Substitutions in a minibinder against a Cellvibrio protein

The target is the Immunity protein 30 domain-containing protein from Cellvibrio.

Target sequence: MNNISFEDSWIFLAMKYAENESQDYYTRLIGYCDSINHAIPAYGDFIATYNKLLYISAIKNEEGMVKILEFGNAIYEAALKKRAQDSQPWELVELICTELKPYKLKSACRQAPLSEQEYLAAIDRYKNINL

Starting minibinder: ERLRRAGDPLPPEEAEALMREAVATLSPEERGDFIDVRTAIYRVLRERGYRAYYISEEAILDYYELYVLPQ

Modelled complex:
């Protein structure tokens, strides 16, 4: 059993920011990851986080896209309520991590909302956007 | 706790050592891509408990252009 990490919380925040995206969803999600933490998560890390968040019912898969469930929104709102006005993006991620840490994880099935090839293609599209 | 440190950037020699460590984890293809290099650097920073803002974007770009890209 592993606790929710900073990396899980970072990817969750990106999922929250992407929740209303529909066109080229994963490229947009990757863009949010990069804007929050100046990094792109590896596919394996994304999948690990995806499955942790599914297990605690913070998210669901809807037609291949991630949607935030009521529990996930409550976590986000609790963290947002504690956020200082001029805080850095990583500080909100830490607050989310604190809100998520009490929830226990078990080993679960490895579900994937997209293939590694599709994820890497989304990364490539992101890297070429506006360049 | 380590993520709560704020203030001064890493000394140049320490920042360079961290960036060298991060780049050593990358494939040749990844080393040719600034976003992949920056990703690796930020990953090492987080693993050590430093905030990403302790190494400026300018320092990462300078390191990339001087030591990574020419290889």
């Amino acid at each position: 059993m592993n606790n929710i990490s900073f990396e899980d919380s970072w990817i969750f925040l990106a999922m929250k920011y992407a929740e209303n995206e529909s066109q080229d969803y994963y490229t947009r999600l990757i863009g949010y990851c990069d804007s929050i933490n100046h990094a792109i998560p590896a596919y394996g890390d994304f999948i690990a986080t995806y499955n942790k968040l599914l297990y605690i019912s913070a998210i669901k898969n809807e037609e291949g896209m991630v949607k935030i469930l009521e529990f996930g929104n409550a976590i986000y709102e609790a963290a947002l309520k504690k956020r200082a006005q001029d805080s850095q993006p990583w500080e909100l991620v830490e607050l989310i991590c604190t809100e998520l840490k009490p929830y226990k994880l078990k080993s679960a099935c490895r579900q994937a909302p997209l293939s590694e090839q599709e994820y890497l293609a989304a990364i490539d599209r992101y890297k070429n956007i506006n360049l | 706790e380590r993520l709560r440190r704020a203030g001064d950037p890493l000394p140049p020699e320490e920042a360079e050592a961290l960036m060298r460590e991060a780049v050593a984890t990358l494939s040749p293809e990844e080393r040719g891509d600034f976003i992949d290099v920056r990703t690796a650097i930020y990953r090492v920073l987080r693993e050590r408990g430093y905030r990403a803002y302790y190494i400026s974007e300018e320092a990462i770009l300078d390191y990339y252009e001087l030591y990574v890209l020419p290889q």

All structures and binding outcomes here are computed predictions, so experiments might show something different.

Step 1. Is there any binding benefit from Tyr53Ala in the binder? Prediction: no real benefit or harm. In its loop, Tyr53 rests against target His38, Gln88 and Trp90. Alanine keeps only Trp90, but the binder shifts and its Arg38 gains a hydrogen bond to the backbone of target His38, which may offset the loss. The starting design remains the parent, the best design so far, on which the next step builds.

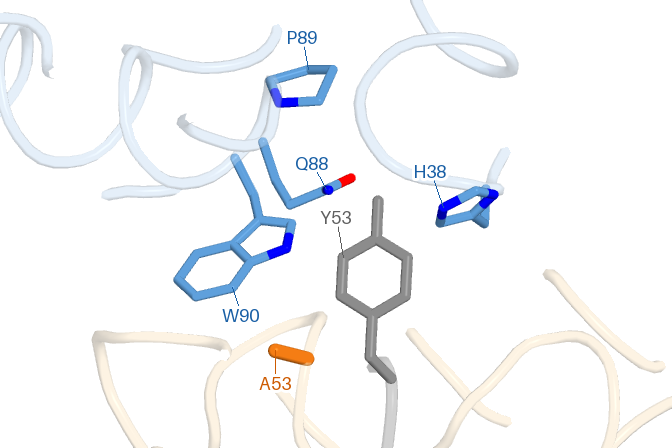
Tyr53Ala, with the old side chain gray, the new one orange, and target His38, Gln88, Pro89 and Trp90 blue. Each close-up shows one of several predicted models, with close polar atoms joined by dashes; some don't hold up in repeat predictions, and the text doesn't count them.

Step 2. Does the variant with Thr25Ser and Arg48Gln lose affinity for the target? Prediction: no, it gains affinity. Neither position, in helices 1 and 3 respectively, holds a target contact before or after. The binder resettles: Arg46 hydrogen-bonds to target Asn37, Arg51 trades target Trp90 for Phe6, and Tyr53 leaves target His38 and Trp90. The gain seems indirect and cannot be assigned to either substitution. Both enter the parent.

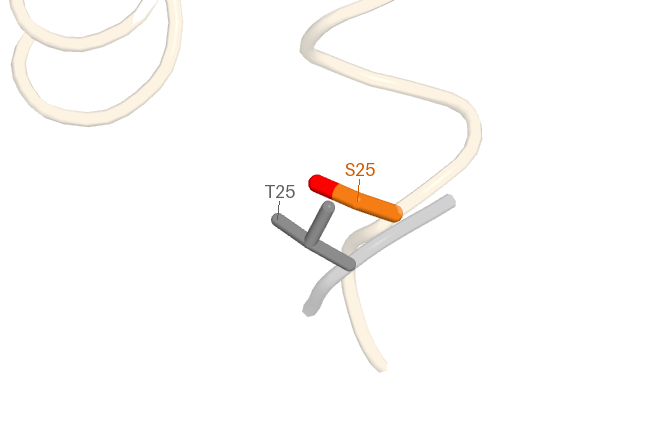
Thr25Ser, with no target residue close enough to draw.

Step 3. Is binding preserved, improved or reduced following Arg5Asp and Asp33Arg? Prediction: greatly reduced. In the parent's loops, the Arg5 backbone hydrogen-bonds to target Gln88, and Asp33 forms a salt bridge with target Lys127. The variant has no reliable bound structure. Arg33 would plausibly repel the lysine, though either charge reversal could be responsible.

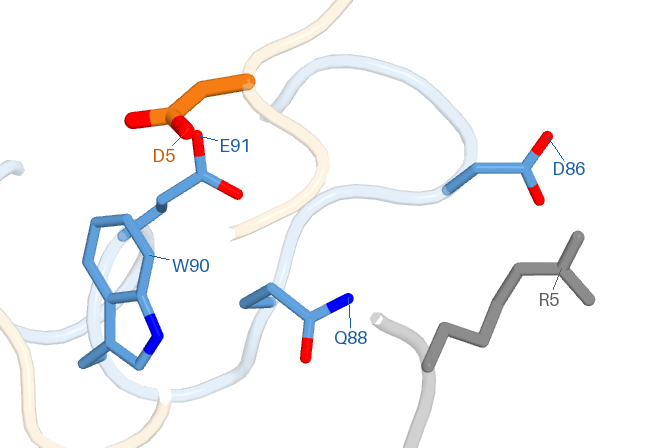
Arg5Asp laid onto the parent's pose, with target Asp86, Gln88, Trp90 and Glu91.

Step 4. Does Tyr50Met bring any binding benefit? Prediction: yes, a large one. Neither side chain at this loop position steadily touches the target, yet the binder moves. Its Ile35 gains target Tyr126, while its Tyr42 leaves target His38 to hydrogen-bond with Glu7 and lie against Trp10. Binder Arg46 gives up its bond to target Asn37. Flexible methionine may let helix 3 seat better than the rigid ring allows. Met50 joins Ser25 and Gln48 in the parent.

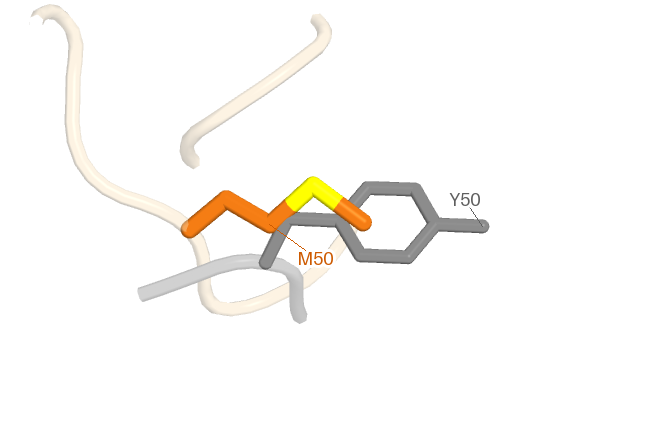
Tyr50Met, with the old binder laid onto the new pose and no target residue near enough to show.

Step 5. Does the Ala15Val variant lose affinity? Prediction: yes, a great deal. Ala15, in helix 1, has no lasting target contact, and the variant cannot be placed with confidence. Contacts do not explain this; valine's branched side chain may crowd the fold or weaken the helix.

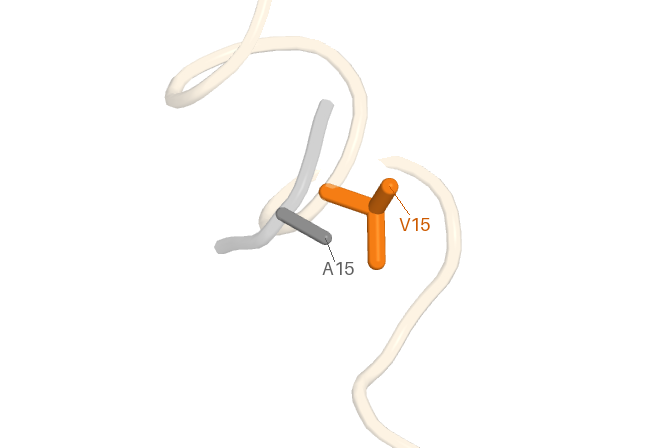
Ala15Val, with no target residue in drawing range.

Step 6. Is binding preserved, improved or reduced following Tyr53Ala in the current parent? Prediction: sharply reduced. Tyr53 now lies against target Phe6 and Trp90 and hydrogen-bonds to Glu94. Alanine has neither ring nor hydroxyl, and no convincing complex emerges. A substitution that is harmless in step 1 is costly here, probably because the tyrosine has taken on a different role.

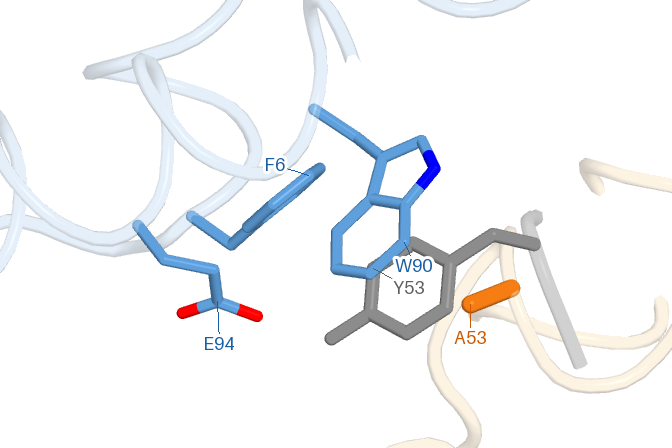
Tyr53Ala laid onto the parent's pose, with target Phe6, Trp90 and Glu94.

Step 7. Is there any binding benefit from Tyr54Asp? Prediction: none, it is a serious liability. Neither residue at this loop position steadily engages the target, but the binder shifts. Its Tyr42 and Ala52 meet target Asn37, its Arg46 loses a salt bridge to target Asp45, and its Arg51 and Tyr53 leave target Phe6. Tyr54 may support the loop shape that presents its neighbors.

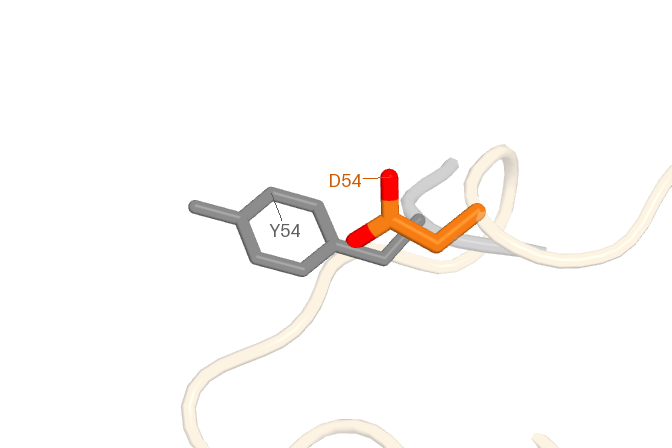
Tyr54Asp, with no target residue close enough to draw.

Step 8. Does the Ile35Thr variant lose affinity? Prediction: yes, heavily. Ile35, on helix 3, nestles against target Ile40, Tyr126 and Lys127, whereas the threonine variant finds no dependable placement. Smaller and more polar, threonine probably covers this largely hydrophobic patch poorly.

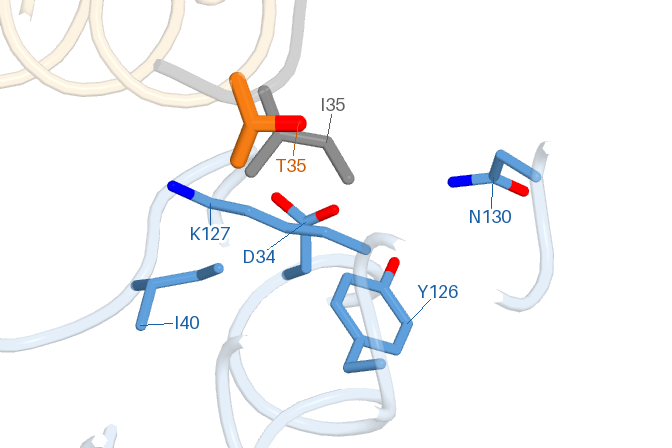
Ile35Thr beside target Asp34, Ile40, Tyr126, Lys127 and Asn130.

Step 9. Is binding preserved, improved or reduced following Gly32Ala and Tyr53Ala? Prediction: greatly reduced. Position 32, in helix 2, has no stable target contact either way. Ala53 keeps target Trp90 but loses Phe6 and Glu94, and as the binder moves, its Arg38 loses the bond to the target His38 backbone. Given step 6, removing the tyrosine could be explanation enough.

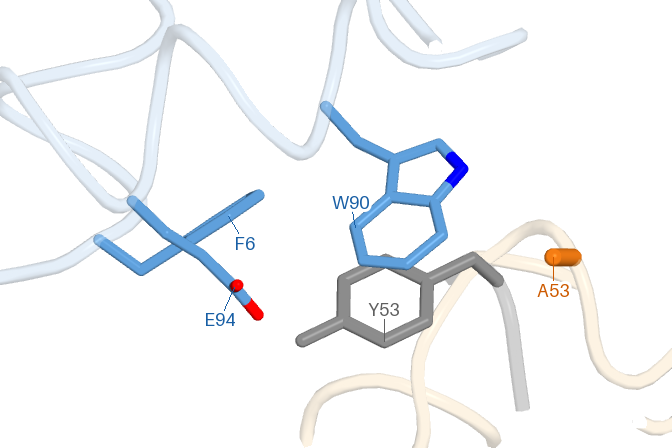
Tyr53Ala beside target Phe6, Trp90 and Glu94.

Step 10. Does binding benefit from Ala6Ile? Prediction: no, it suffers badly. Loop residue Ala6 has no regular target partner. Isoleucine reaches target Glu91, while binder Tyr53 loses target Phe6. A hydrocarbon against a charged residue is probably a poor exchange for packing between aromatic rings.

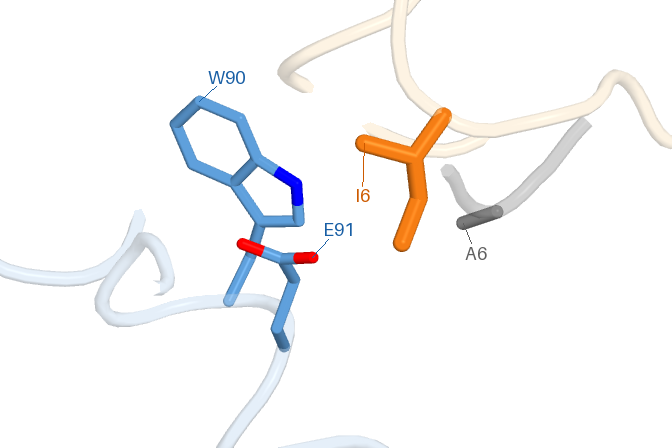
Ala6Ile beside target Trp90 and Glu91.

Step 11. Does the variant with Gly32Ala and Leu66Asn lose affinity? Prediction: yes, by a wide margin. These positions, in helices 2 and 4, lack persistent target contacts before and after, yet binder Tyr53 slips off target Phe6. Losing glycine's backbone freedom or leucine's hydrophobic bulk might disturb the fold, but their effects cannot be separated.

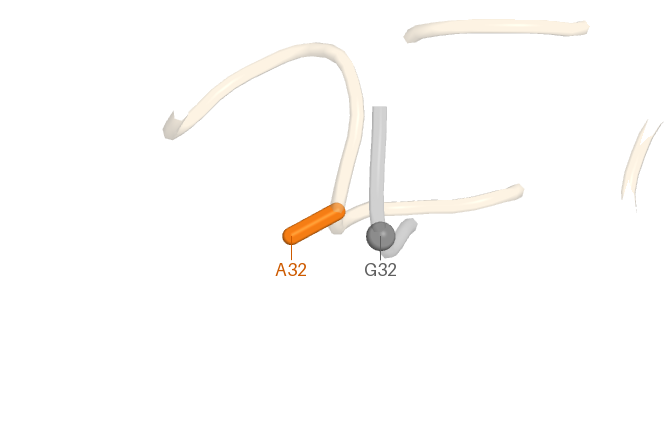
Gly32Ala, with no target residue near enough to show.

Step 12. Is binding preserved, improved or reduced following Tyr53Arg? Prediction: severely reduced. Tyrosine's contacts with target Phe6, Trp90 and Glu94 give way to an uncertain binding arrangement. Arginine could in principle pair with the glutamate, but it seems unable to replace a ring among these aromatic neighbors.

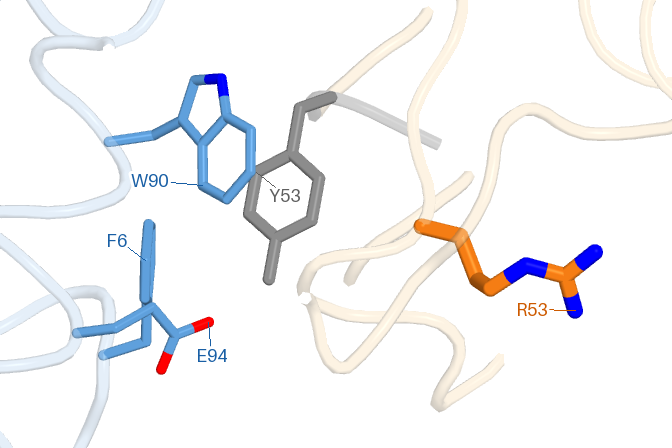
Tyr53Arg laid onto the parent's pose, with target Phe6, Trp90 and Glu94.

Step 13. Is there any binding benefit from Arg51Asp? Prediction: none, it is a major liability. Loop residue Arg51 leans on target Phe6 and forms a salt bridge with Glu94; with aspartate, no trustworthy complex appears. The short, negative side chain would likely forfeit that packing and repel the glutamate.

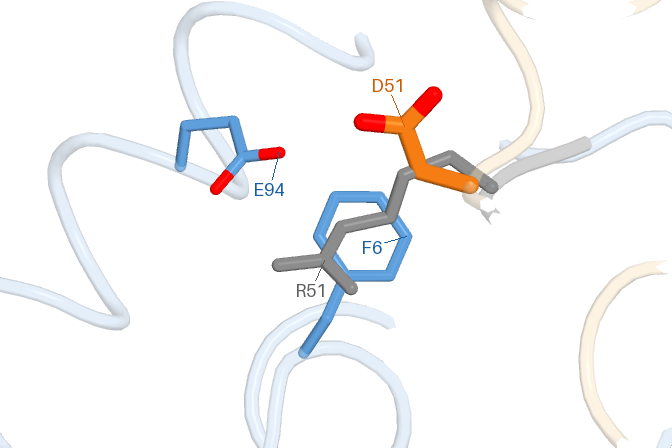
Arg51Asp laid onto the parent's pose, with target Phe6 and Glu94.

Step 14. Does the Arg38Asn variant lose affinity? Prediction: yes, affinity is lost. From helix 3, Arg38 forms a salt bridge with target Asp34, lies against target His38 and hydrogen-bonds to its backbone. Asparagine retains only the packing, presumably lacking the charge and reach for the rest.

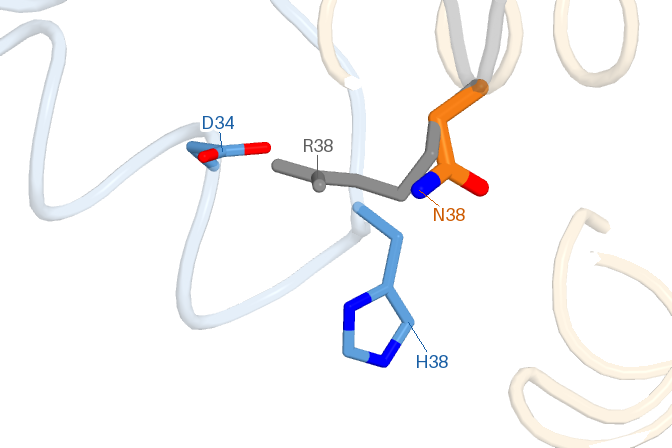
Arg38Asn beside target Asp34 and His38.

Step 15. Is binding preserved, improved or reduced following Ala15Val and Tyr64Leu? Prediction: greatly reduced. Neither site, in helices 1 and 4, steadily meets the target in either design. Even so, binder Arg38 loses its bond to the target His38 backbone, and binder Arg46 its salt bridge to target Glu7. Ala15Val is damaging alone in step 5, so the role of Tyr64Leu is unclear.

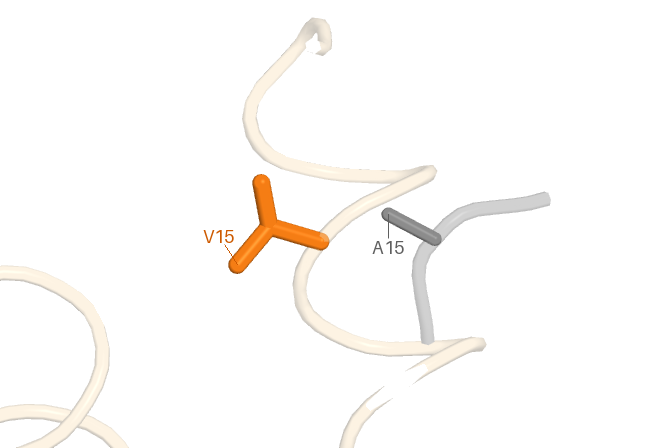
Ala15Val, with no target residue close enough to draw.

Step 16. Do Tyr53Leu and Glu57Asp bring any binding benefit? Prediction: none, they do considerable harm. Leu53 lets go of target Phe6, Trp90 and Glu94, and the shorter Asp57, in helix 4, loses glutamate's contact with target His38. In the shifted binder, Tyr42 swaps target Glu7 and Trp10 for His38, Arg46 bonds to target Asn37, and Arg38 loses its bond to the target backbone. This undoes much of step 4's rearrangement, though neither substitution can be singled out.

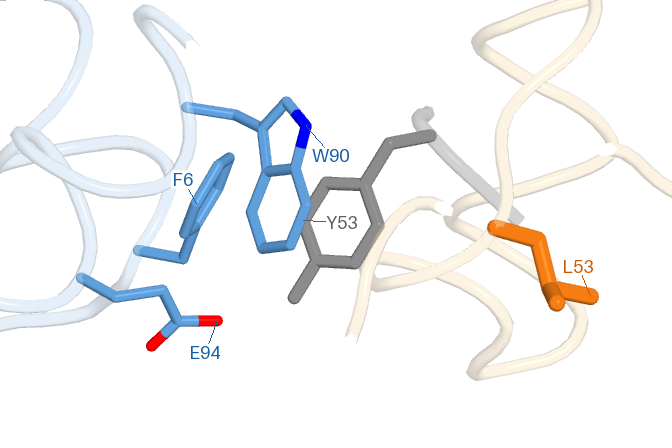
Tyr53Leu beside target Phe6, Trp90 and Glu94.

Step 17. Does the variant with Ala6Asn and Arg38Asn lose affinity? Prediction: yes, a great deal. Asn6, like alanine, has no firm target contact. Asn38 lacks arginine's salt bridge and hydrogen bond and only grazes target His38. The binder moves, its Tyr42 meeting target Asn37 and its Tyr53 losing target Phe6 and Glu94. The drop exceeds that in step 14, suggesting that Ala6Asn adds a cost.

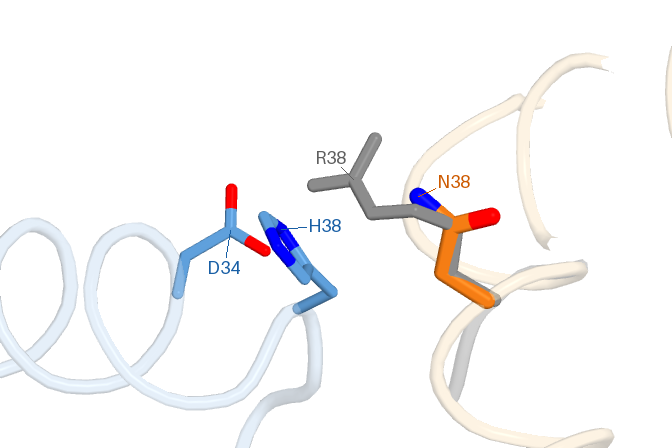
Arg38Asn with target Asp34 and His38.

The best design overall is the parent from step 4, carrying Thr25Ser, Arg48Gln and Tyr50Met. It is predicted to bind far better than the start, with a confidently modelled interface.

Final minibinder: ERLRRAGDPLPPEEAEALMREAVASLSPEERGDFIDVRTAIYRVLREQGMRAYYISEEAILDYYELYVLPQ

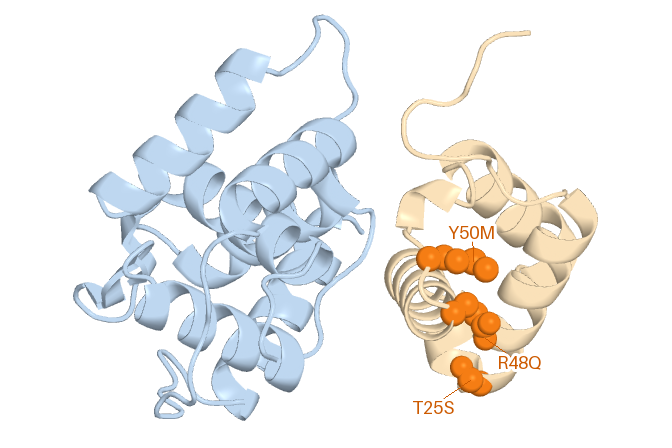
The final complex, with the target pale blue, the binder pale orange and side chains that differ from the start as orange spheres.

For this target, the predictions favor an interface carried by binder helix 3 and the following loop. They favor hydrophobic Ile35 against target Ile40 and Tyr126, long positive side chains at 38 and 51 for target Asp34 and Glu94, and Tyr53, whose ring and hydroxyl suit target Phe6, Trp90 and Glu94. Other modelled contacts are not tested singly: binder Asp33 and Asp36 with target Lys127, Thr39 with the Ile40 backbone, Tyr42 with Glu7 and Trp10, Arg46 with Glu7 and Asp45, Arg5 with Asp86 and Glu91, and Glu57 with His38.

Away from direct contact, the predictions favor Met50, the pairing of Ser25 with Gln48, and keeping Tyr54. They argue against enlarging Ala6 or Ala15, putting threonine at 35, shortening Arg38, reversing interface charges, or replacing Tyr53 once it engages target Phe6 and Glu94.